# Changing a nanobody against an archaeal S-layer protein

The target is an S-layer protein outer domain-containing protein from a Euryarchaeota archaeon.

Target sequence, possibly one domain of the protein: MPHAGVVARFLEEFTRDGVFDGSIVVGSPYTHGPFNTTARDSPYAVELGFFLGRLFAPRKDLIVRLDTEVKARGAGKEDMILVGGPVANIIAMDLNPHLAVNFDWKQVWRMESSRTGRPYADEQVGLIAKVPNPWNPKKVVVSLSGLHATGTMAAILGLTRQADEVLDGYRSGEEFYRVVAGQDRDGDGRPDAVSILE

Starting nanobody, numbered sequentially along the chain: QVQLVESGGGLVQAGASLRLSCAASGSISSVTLLVMGWYRQAPGKQRELVAAIFVVPGSLNYADSVKGRFTISRDRAKNMVYLQMNSLKPEDTAVYYCNFLYSYNKKREESWGQGTQVTVSS

Co-folded model of the target and the binder:
């Protein structure tokens, strides 16, 4: 399976005896959060789940959680994959101040990188990040997010289809940031690849 | 790889302040620091996170029970981490532990100090 080894190493904290040990946290399909919005990128977690099924043994219980469910229980203290940015996912909102590449909405909705000083505003821009869980630092949070749903999809495509390039430079046990942009490399009118922005 | 020694604990009355210090030594330049924090453990309870510094991007996190009263800070040059504890309450009574989470040789590791007792009388 292409990319499986690289992604398995990137997600090594999510493995217990070959089984996925953590949660995938998606935005609630109902209006919620401080922006009073509906998550439109949560269905892309289906693509992620299908890919992860090749890395982990089957599990008896549901691994997907709604952000509102996690918030109601006092924040996530487990290893988590967050799908969606702060507007669509309230756990991603709580994570945002702890990211060196994060979302800003004080004046204009954009992604800002304290690593490079570069802002990003294109709707196809996505983020793949791995950081210590702010609520339980012994655990990790992986963020697959974007300025818009298309950026979130780009993050997922980058991880699932271009992991060798997208995860280049990741070192086990360390934090990681990758900014990508969705592309239509084969000209069929649909995004099918990503390019590396940082 | 990293050794930690806490100091600054003691017996105080409710409403008082204390400042805890954590001195780090050892092979600090050989590791990639990720998180520096304070935990506490009251008798019969589990150890809990009190405050943490996330080295990148330098953000801070606090337990809800201490927000507005406790402040975590560091002196990078001296390899020191501090916890300023104001408006102390009897429920803050615990052994306080310094913890560094870091990456060494492609593996996440942590170091703990021995702890310092804080006792807050009513």
């Amino acid at each position: 399976m292409p990319h499986a080894g690289v992604v398995a190493r990137f997600l090594e904290e999510f493995t217990r005896d070959g089984v996925f040990d953590g949660s995938i946290v998606v935005g609630s399909p109902y209006t919620h959060g401080p922006f009073n919005t509906t998550a439109r990128d949560s269905p892309y977690a289906v693509e992620l789940g299908f890919f992860l099924g090749r890395l982990f043994a089957p599990r008896k219980d549901l691994i997907v959680r709604l952000d509102t469910e996690v918030k109601a229980r006092g924040a996530g203290k487990e290893d988590m994959i967050l799908v969606g940015g702060p507007v669509a996912n309230i756990i991603a909102m709580d994570l945002n101040p702890h990211l060196a590449v994060n979302f800003d909405w004080k004046q204009v909705w954009r992604m800002e990188s304290s690593r490079t000083g570069r802002p990003y505003a294109d709707e196809q821009v996505g983020l793949i990040a791995k950081v210590p869980n702010p609520w339980n630092p012994k655990k990790v949070v992986v963020s697959l997010s974007g300025l818009h749903a298309t950026g979130t999809m780009a993050a997922i495509l980058g991880l699932t289809r271009q992991a060798d390039e997208v995860l280049d430079g990741y070192r086990s046990g360390e934090e990681f940031y990758r900014v990508v942009a969705g592309q239509d490399r084969d000209g069929d009118g649909r995004p099918d690849a990503v390019s590396i922005l940082e | 790889q990293v050794q930690l020694v806490e100091s600054g604990g003691g017996l105080v009355q409710a409403g008082a302040s204390l400042r805890l210090s954590c001195a780090a030594s050892g092979s600090i330049s050989s590791v990639t620091l990720l998180v520096m924090g304070w935990y506490r453990q009251a008798p019969g309870k589990q150890r809990e996170l009190v405050a943490a510094i996330f080295v990148v991007p330098g953000s801070l996190n606090y337990a809800d029970s201490v927000k507005g009263r406790f402040t975590i800070s560091r002196d990078r040059a001296k390899n020191m981490v501090y916890l300023q504890m104001n408006s102390l309450k009897p429920e803050d009574t615990a052994v306080y532990y310094c913890n560094f989470l870091y990456s060494y040789n492609k593996k996440r590791e942590e170091s703990w100090g021995q702890g310092t007792q804080v006792t807050v009388s009513s």

Every structure here, and every verdict on whether a change helps or hurts binding, is computed rather than measured.

1. Would valine in place of the nanobody's Phe54 be expected to raise or lower binding? Lower it, most likely by a lot. From the CDR2 loop, Phe54 rests against the target's Pro132, Pro134 and Pro137, whereas the valine variant has no reliable binding pose. Aromatic rings stack well on prolines, and valine is probably too short to cover this patch.

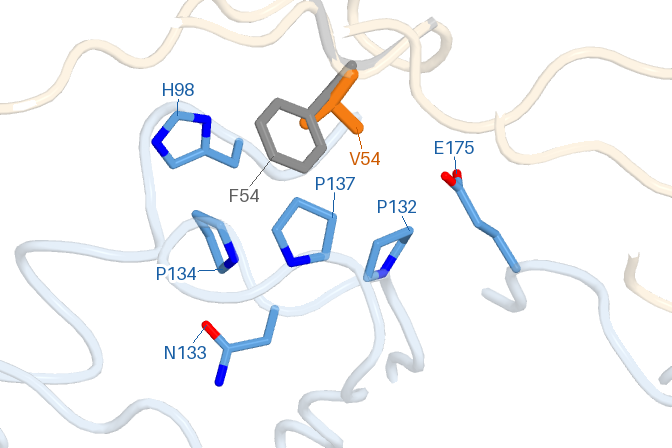
Valine (orange) in place of Phe54 (gray), with the variant laid onto the earlier pose and target residues, including Pro132, Pro134 and Pro137, in blue. These views use one predicted model apiece and draw its polar contacts as dashes; only those that persist from model to model count as bonds in the text.

2. Is arginine in place of Lys106, in CDR3, expected to make the binder stick better? Yes, predicted binding improves. The lysine only grazes the target's Ser172 and Gly173, while the arginine lies against target Arg171, and binder Arg108 loses its hydrogen bond to the backbone of target Lys138. Flat arginine tips can stack despite their like charges, which may explain the gain. This variant becomes the working design.

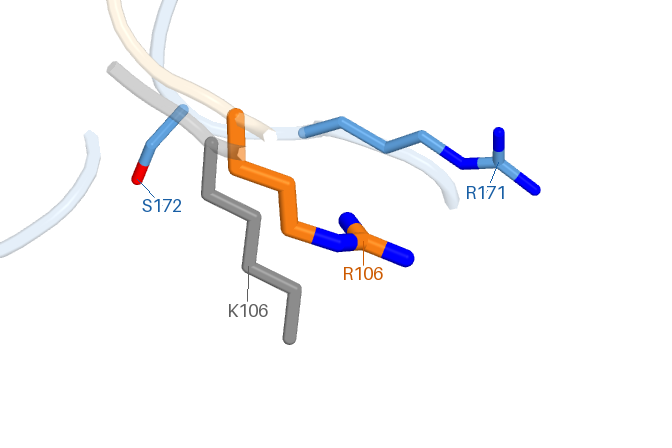
Arginine in place of Lys106, with target Arg171 and Ser172.

3. How does alanine in place of Val35, in CDR1, look for binding? Poor: modelled binding deteriorates sharply. Valine sits against the target's Pro132 and Pro137, and with alanine no convincing complex emerges. A lone methyl group probably leaves a gap over these nonpolar rings, and the working design keeps valine.

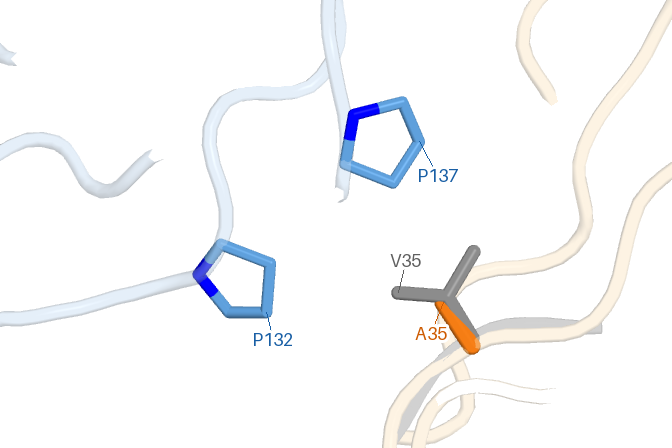
Alanine in place of Val35, with target Pro132 and Pro137.

4. Relative to the working design, would glutamate in place of Ser59 be expected to raise or lower binding? Lower it greatly, the prediction says. This CDR2 serine touches and hydrogen-bonds to His98, on a target helix. Glutamate can also pair with histidine, but the variant cannot be placed with confidence, perhaps because the longer side chain overshoots its partner.

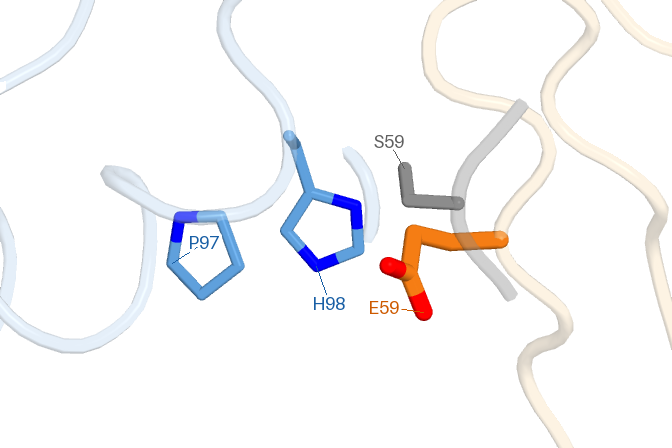
Glutamate in place of Ser59, with target Pro97 and His98.

5. Is phenylalanine in place of Leu34 predicted to give the binder a better grip? No, computed binding is much worse. Leucine, in CDR1, leans on the target's Glu175, and the phenylalanine variant finds no dependable pose. Both side chains are hydrophobic, so the trouble may be the ring's bulk and rigidity.

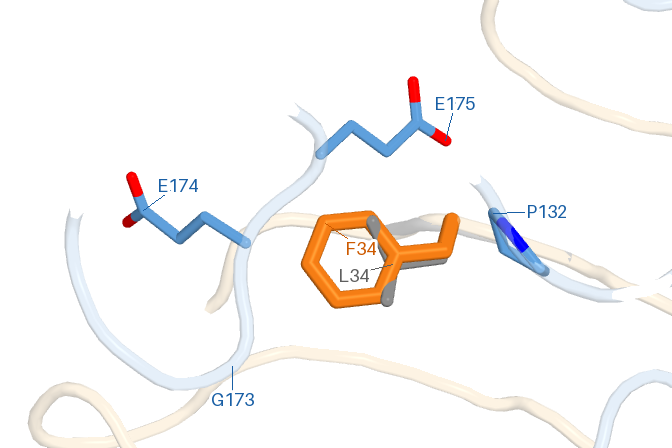
Phenylalanine in place of Leu34, with target Pro132, Gly173, Glu174 and Glu175.

6. What is the outlook for phenylalanine in place of Arg108? Poor, with a large predicted loss of binding. This CDR3 arginine lies against Gly173 in a target loop. With phenylalanine the nanobody docks differently, setting the ring among target Tyr30, Val87, Ala88, Asn89, Ile90 and Met93. Those largely nonpolar neighbors suit a ring, but they come at the cost of the earlier arrangement.

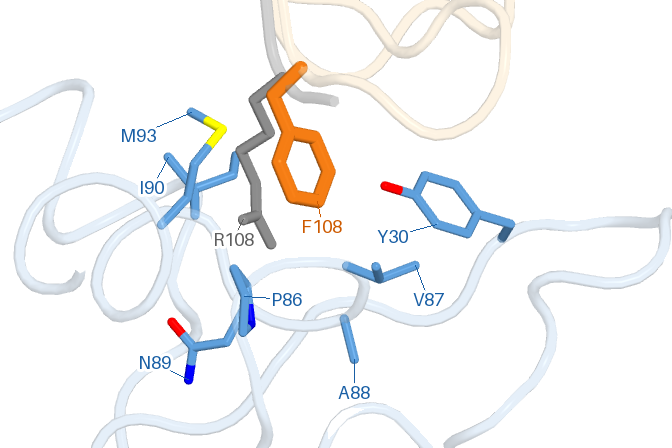
Phenylalanine in place of Arg108, with the old binder laid onto the new pose near target Tyr30, Val87, Ile90 and Met93.

7. Is aspartate in place of Ser59 predicted to strengthen or weaken binding? Most likely weaken it severely. Serine's hydrogen bond to target His98 gives way to a complex too uncertain to interpret. Aspartate is shorter than glutamate, so length alone seems an incomplete explanation: a charged group may be costly to tuck in here.

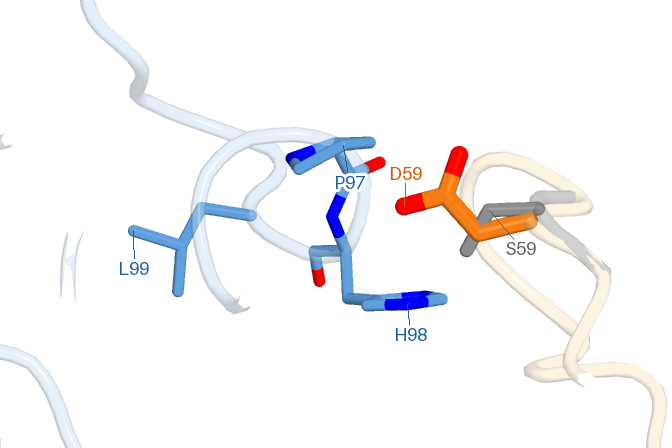
Aspartate in place of Ser59, with the variant laid onto the earlier pose beside target Pro97, His98 and Leu99.

8. Is tyrosine in place of Ser59 expected to help the binder hold on? No, predicted binding falls steeply. Tyrosine keeps a hydroxyl but carries it far beyond where serine meets target His98, and no trustworthy pose results. Together with the acidic variants, this suggests that the position needs a side chain both small and neutral.

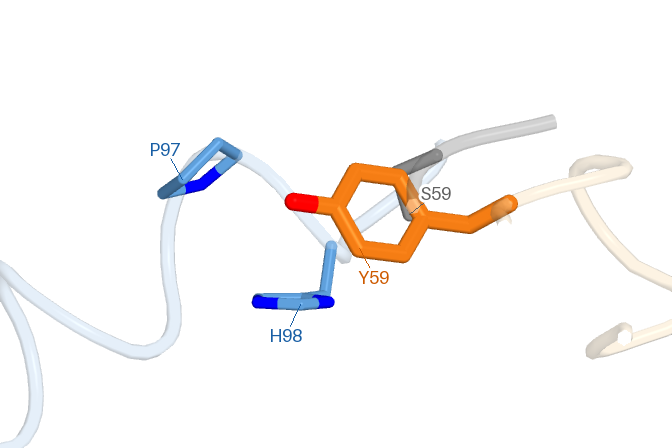
Tyrosine in place of Ser59, with target Pro97 and His98.

9. How does leucine in place of Pro57 look? Unfavorable: binding is expected to be far weaker. The CDR2 proline nestles against the target's His98, Leu99 and Ala100, while the leucine variant has no well-defined placement. Leucine may simply be too large for the place where this loop meets the end of the target helix.

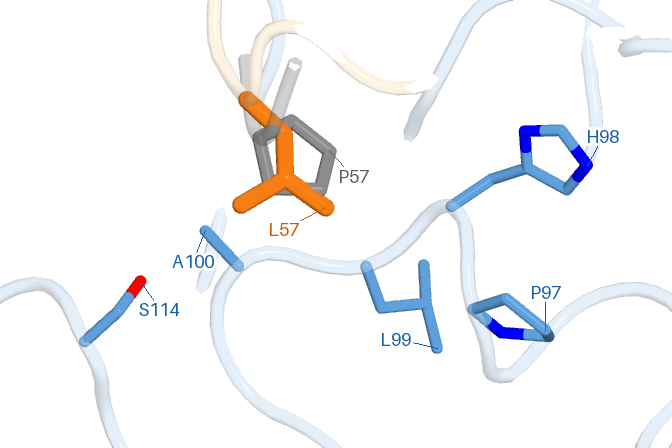
Leucine in place of Pro57, with target His98, Leu99 and Ala100.

10. Would arginine in place of Ser103 move computed binding up or down? A long way down, by the prediction. In the working design, this CDR3 serine hydrogen-bonds to the backbone of target Gly173. With arginine the docking becomes uncertain, plausibly because a long, charged side chain cannot fit so close to the target's main chain.

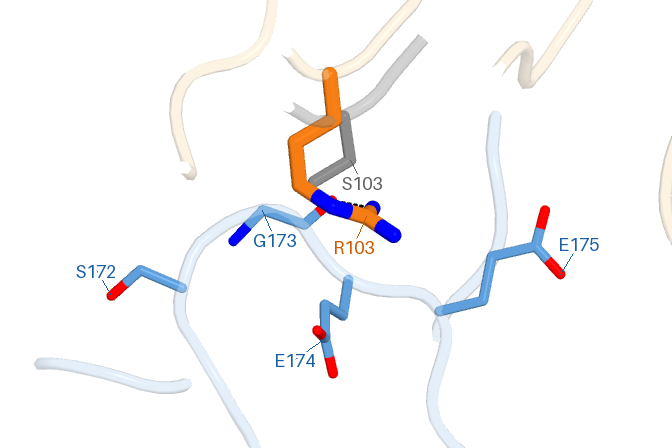
Arginine in place of Ser103, with target Ser172, Gly173, Glu174 and Glu175.

11. Is lysine in place of Val56, in CDR2, predicted to give the binder a better grip? Yes, modelled binding improves. Valine only brushes the target's His98, Ala100 and Glu175, whereas lysine settles against Glu175 and Tyr177. Its reach probably helps, as may a positive charge near the glutamate, although no salt bridge is seen. The change joins Arg106 in the working design.

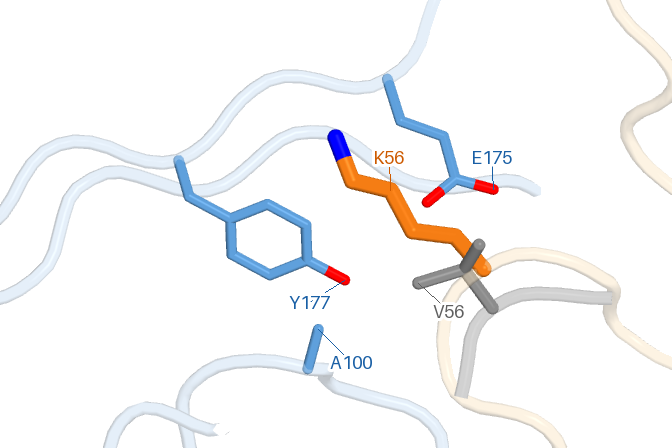
Lysine in place of Val56, with target Ala100, Glu175 and Tyr177.

12. How does asparagine in place of Pro57 fare? Badly, with computed binding much reduced. Proline now contacts target His98 and Leu99; asparagine touches His98 and Ala100 and hydrogen-bonds to the backbones of Pro97 and Leu99. Elsewhere, binder Asn61 gains contact with target His98, and binder Phe54 loses target Pro137. The added hydrogen bonds apparently fail to offset some cost, possibly that of fitting a larger side chain.

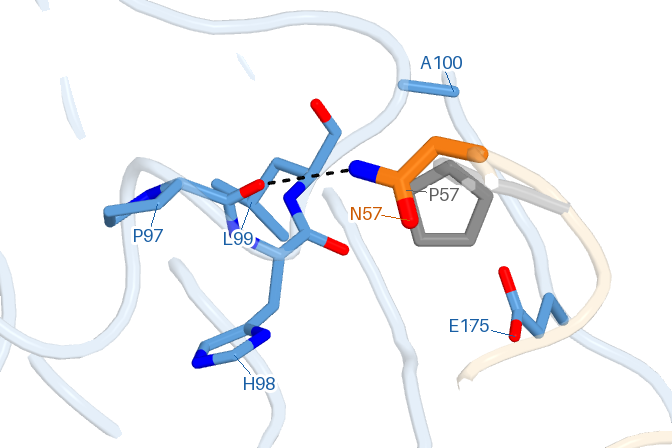
Asparagine in place of Pro57, with target Pro97, His98, Leu99 and Ala100.

13. Would lysine in place of Glu110 be expected to raise or lower binding? Lower it, most likely drastically. This CDR3 glutamate forms a salt bridge with the target's Lys138, and the lysine variant yields no credible pose. Reversing the charge presumably turns that attraction into repulsion.

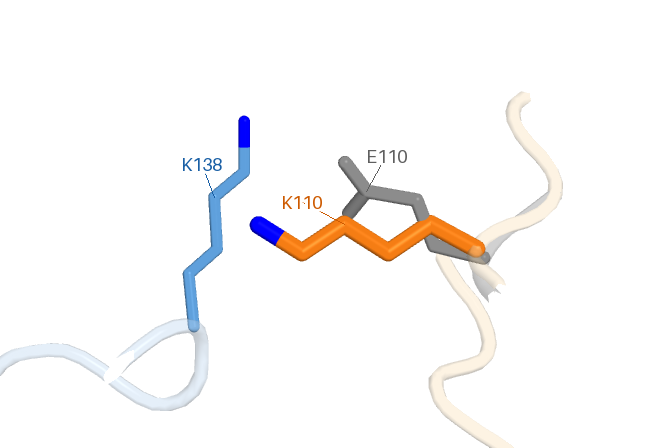
Lysine in place of Glu110, with the variant laid onto the earlier pose beside target Lys138.

14. Does aspartate in place of Leu60, in CDR2, tighten modelled binding? No, it is predicted to weaken it greatly. Either side chain makes only glancing contact with target His98, and binder Asn61 gains contact with that histidine. The contacts do not explain the loss.

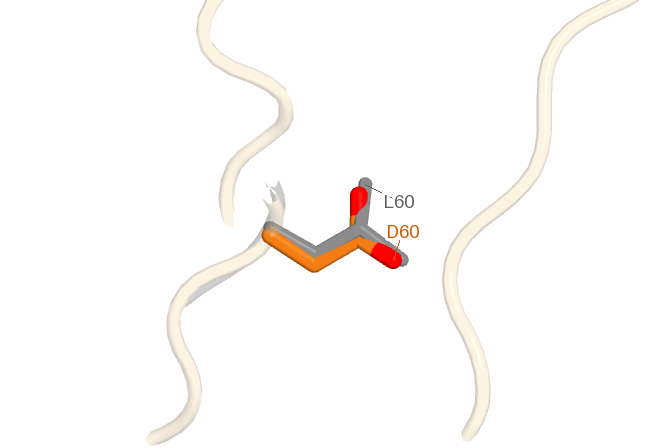
Aspartate in place of Leu60, with no target residue close enough to be drawn.

15. How does isoleucine in place of Pro57 look for binding? Poor: the modelled interaction is far weaker. Isoleucine keeps proline's contacts with target His98 and Leu99 and adds Ala100, so no lost contact accounts for the result. As with leucine and asparagine, extra bulk may strain the loop's fit.

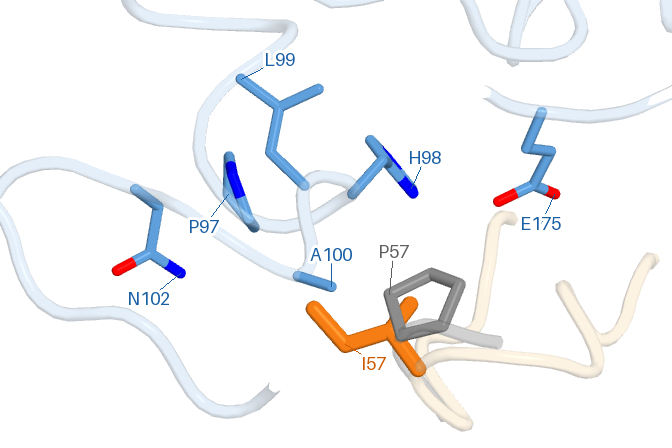
Isoleucine in place of Pro57, with target His98, Leu99 and Ala100.

16. Relative to the working design, would serine in place of Pro57 be expected to raise or lower binding? Raise it, the prediction says. Serine keeps the contacts with target His98 and Leu99 and adds a hydrogen bond to the His98 backbone. Binder Asn61 gains target His98 and binder Phe54 loses target Pro137, but both shifts also occur with asparagine. The likelier advantage is a hydrogen bond without added bulk. Ser57 enters the working design.

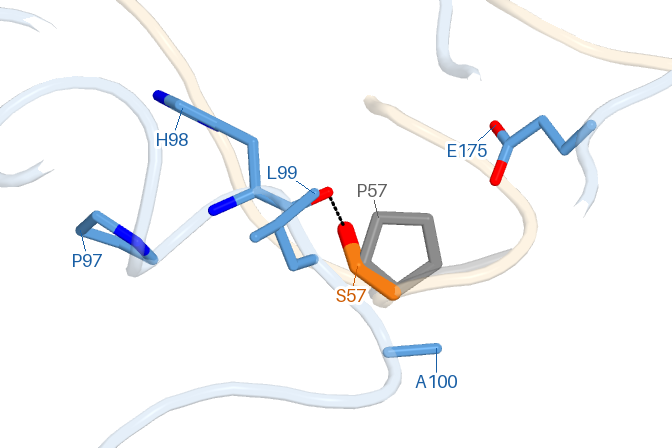
Serine in place of Pro57, with target Pro97, His98, Leu99 and Ala100.

17. Is aspartate in place of Arg108 predicted to improve the binder's hold? No, computed binding drops heavily. Arginine now hydrogen-bonds to the backbone of target Pro137 as well as touching Gly173. The aspartate variant adopts another pose, with a salt bridge to target Arg40 and a hydrogen bond to target His148. Since phenylalanine also shifts the pose, arginine probably helps hold CDR3 at its site.

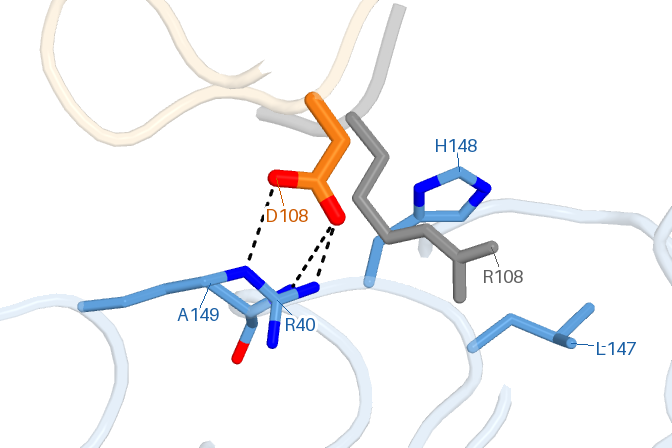
Aspartate in place of Arg108, with the old binder laid onto the new pose near target Arg40 and His148.

18. What are the prospects for arginine in place of Ser57? Poor, with a steep fall in predicted binding. Arginine touches target His98, Leu99 and Ala100 but gives up serine's hydrogen bond to the His98 backbone. Binder Thr32 also loses its hydrogen bond to target Glu174. The result again points to limited room here, and serine stays.

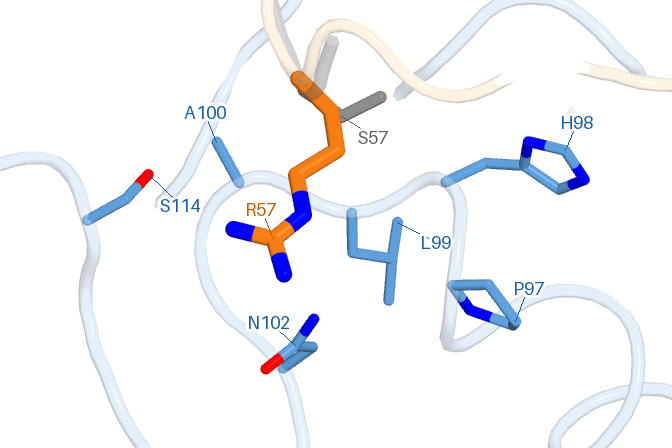
Arginine in place of Ser57, with target His98, Leu99, Ala100 and Ser114.

The best design carries arginine in place of Lys106, lysine in place of Val56 and serine in place of Pro57. It is predicted to bind far better than the starting nanobody, and its interface is modelled with confidence.

Final sequence: QVQLVESGGGLVQAGASLRLSCAASGSISSVTLLVMGWYRQAPGKQRELVAAIFVKSGSLNYADSVKGRFTISRDRAKNMVYLQMNSLKPEDTAVYYCNFLYSYNRKREESWGQGTQVTVSS

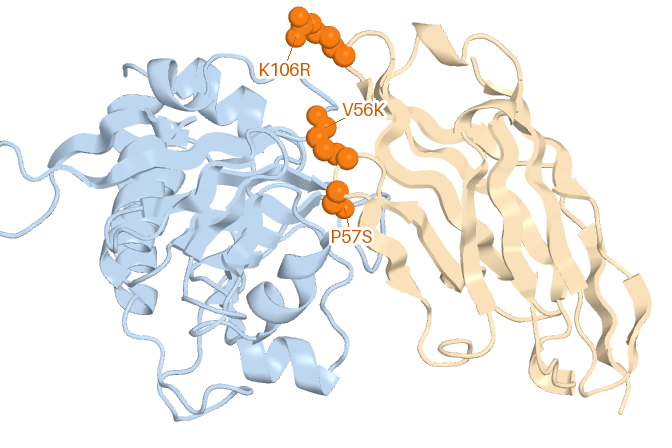
The whole final complex, with the target pale blue, the binder pale orange and the side chains that differ from the start as orange spheres.

The predictions favor a binder that covers the target's Pro132, Pro134 and Pro137 with substantial nonpolar side chains. The nanobody's Val35, Leu49, Phe54 and Leu101 do this, and shrinking Val35 or Phe54 is costly. Beside target His98, they favor small, neutral hydrogen-bonding residues, with serine the best of those tried at binder positions 57 and 59. Nearby, binder Asn61 touches that histidine and bonds to the backbone of target Pro134.

Around this core, the favored charges are specific: binder Glu110 paired with target Lys138, binder Lys56 reaching target Glu175 and Tyr177, and binder Arg108 bonded to the backbone of target Pro137. Arginine is preferred to lysine at binder position 106, even beside target Arg171. The binder's small, polar Thr32 and Ser103 meet the target loop at Glu174 and Gly173.

The predictions argue against extra bulk at binder positions 34, 57, 59 and 103, aspartate at 59 or 60, reversing the charge at 110, and replacing Arg108. On this surface, a side chain's fit appears to matter more than how much of the target it touches.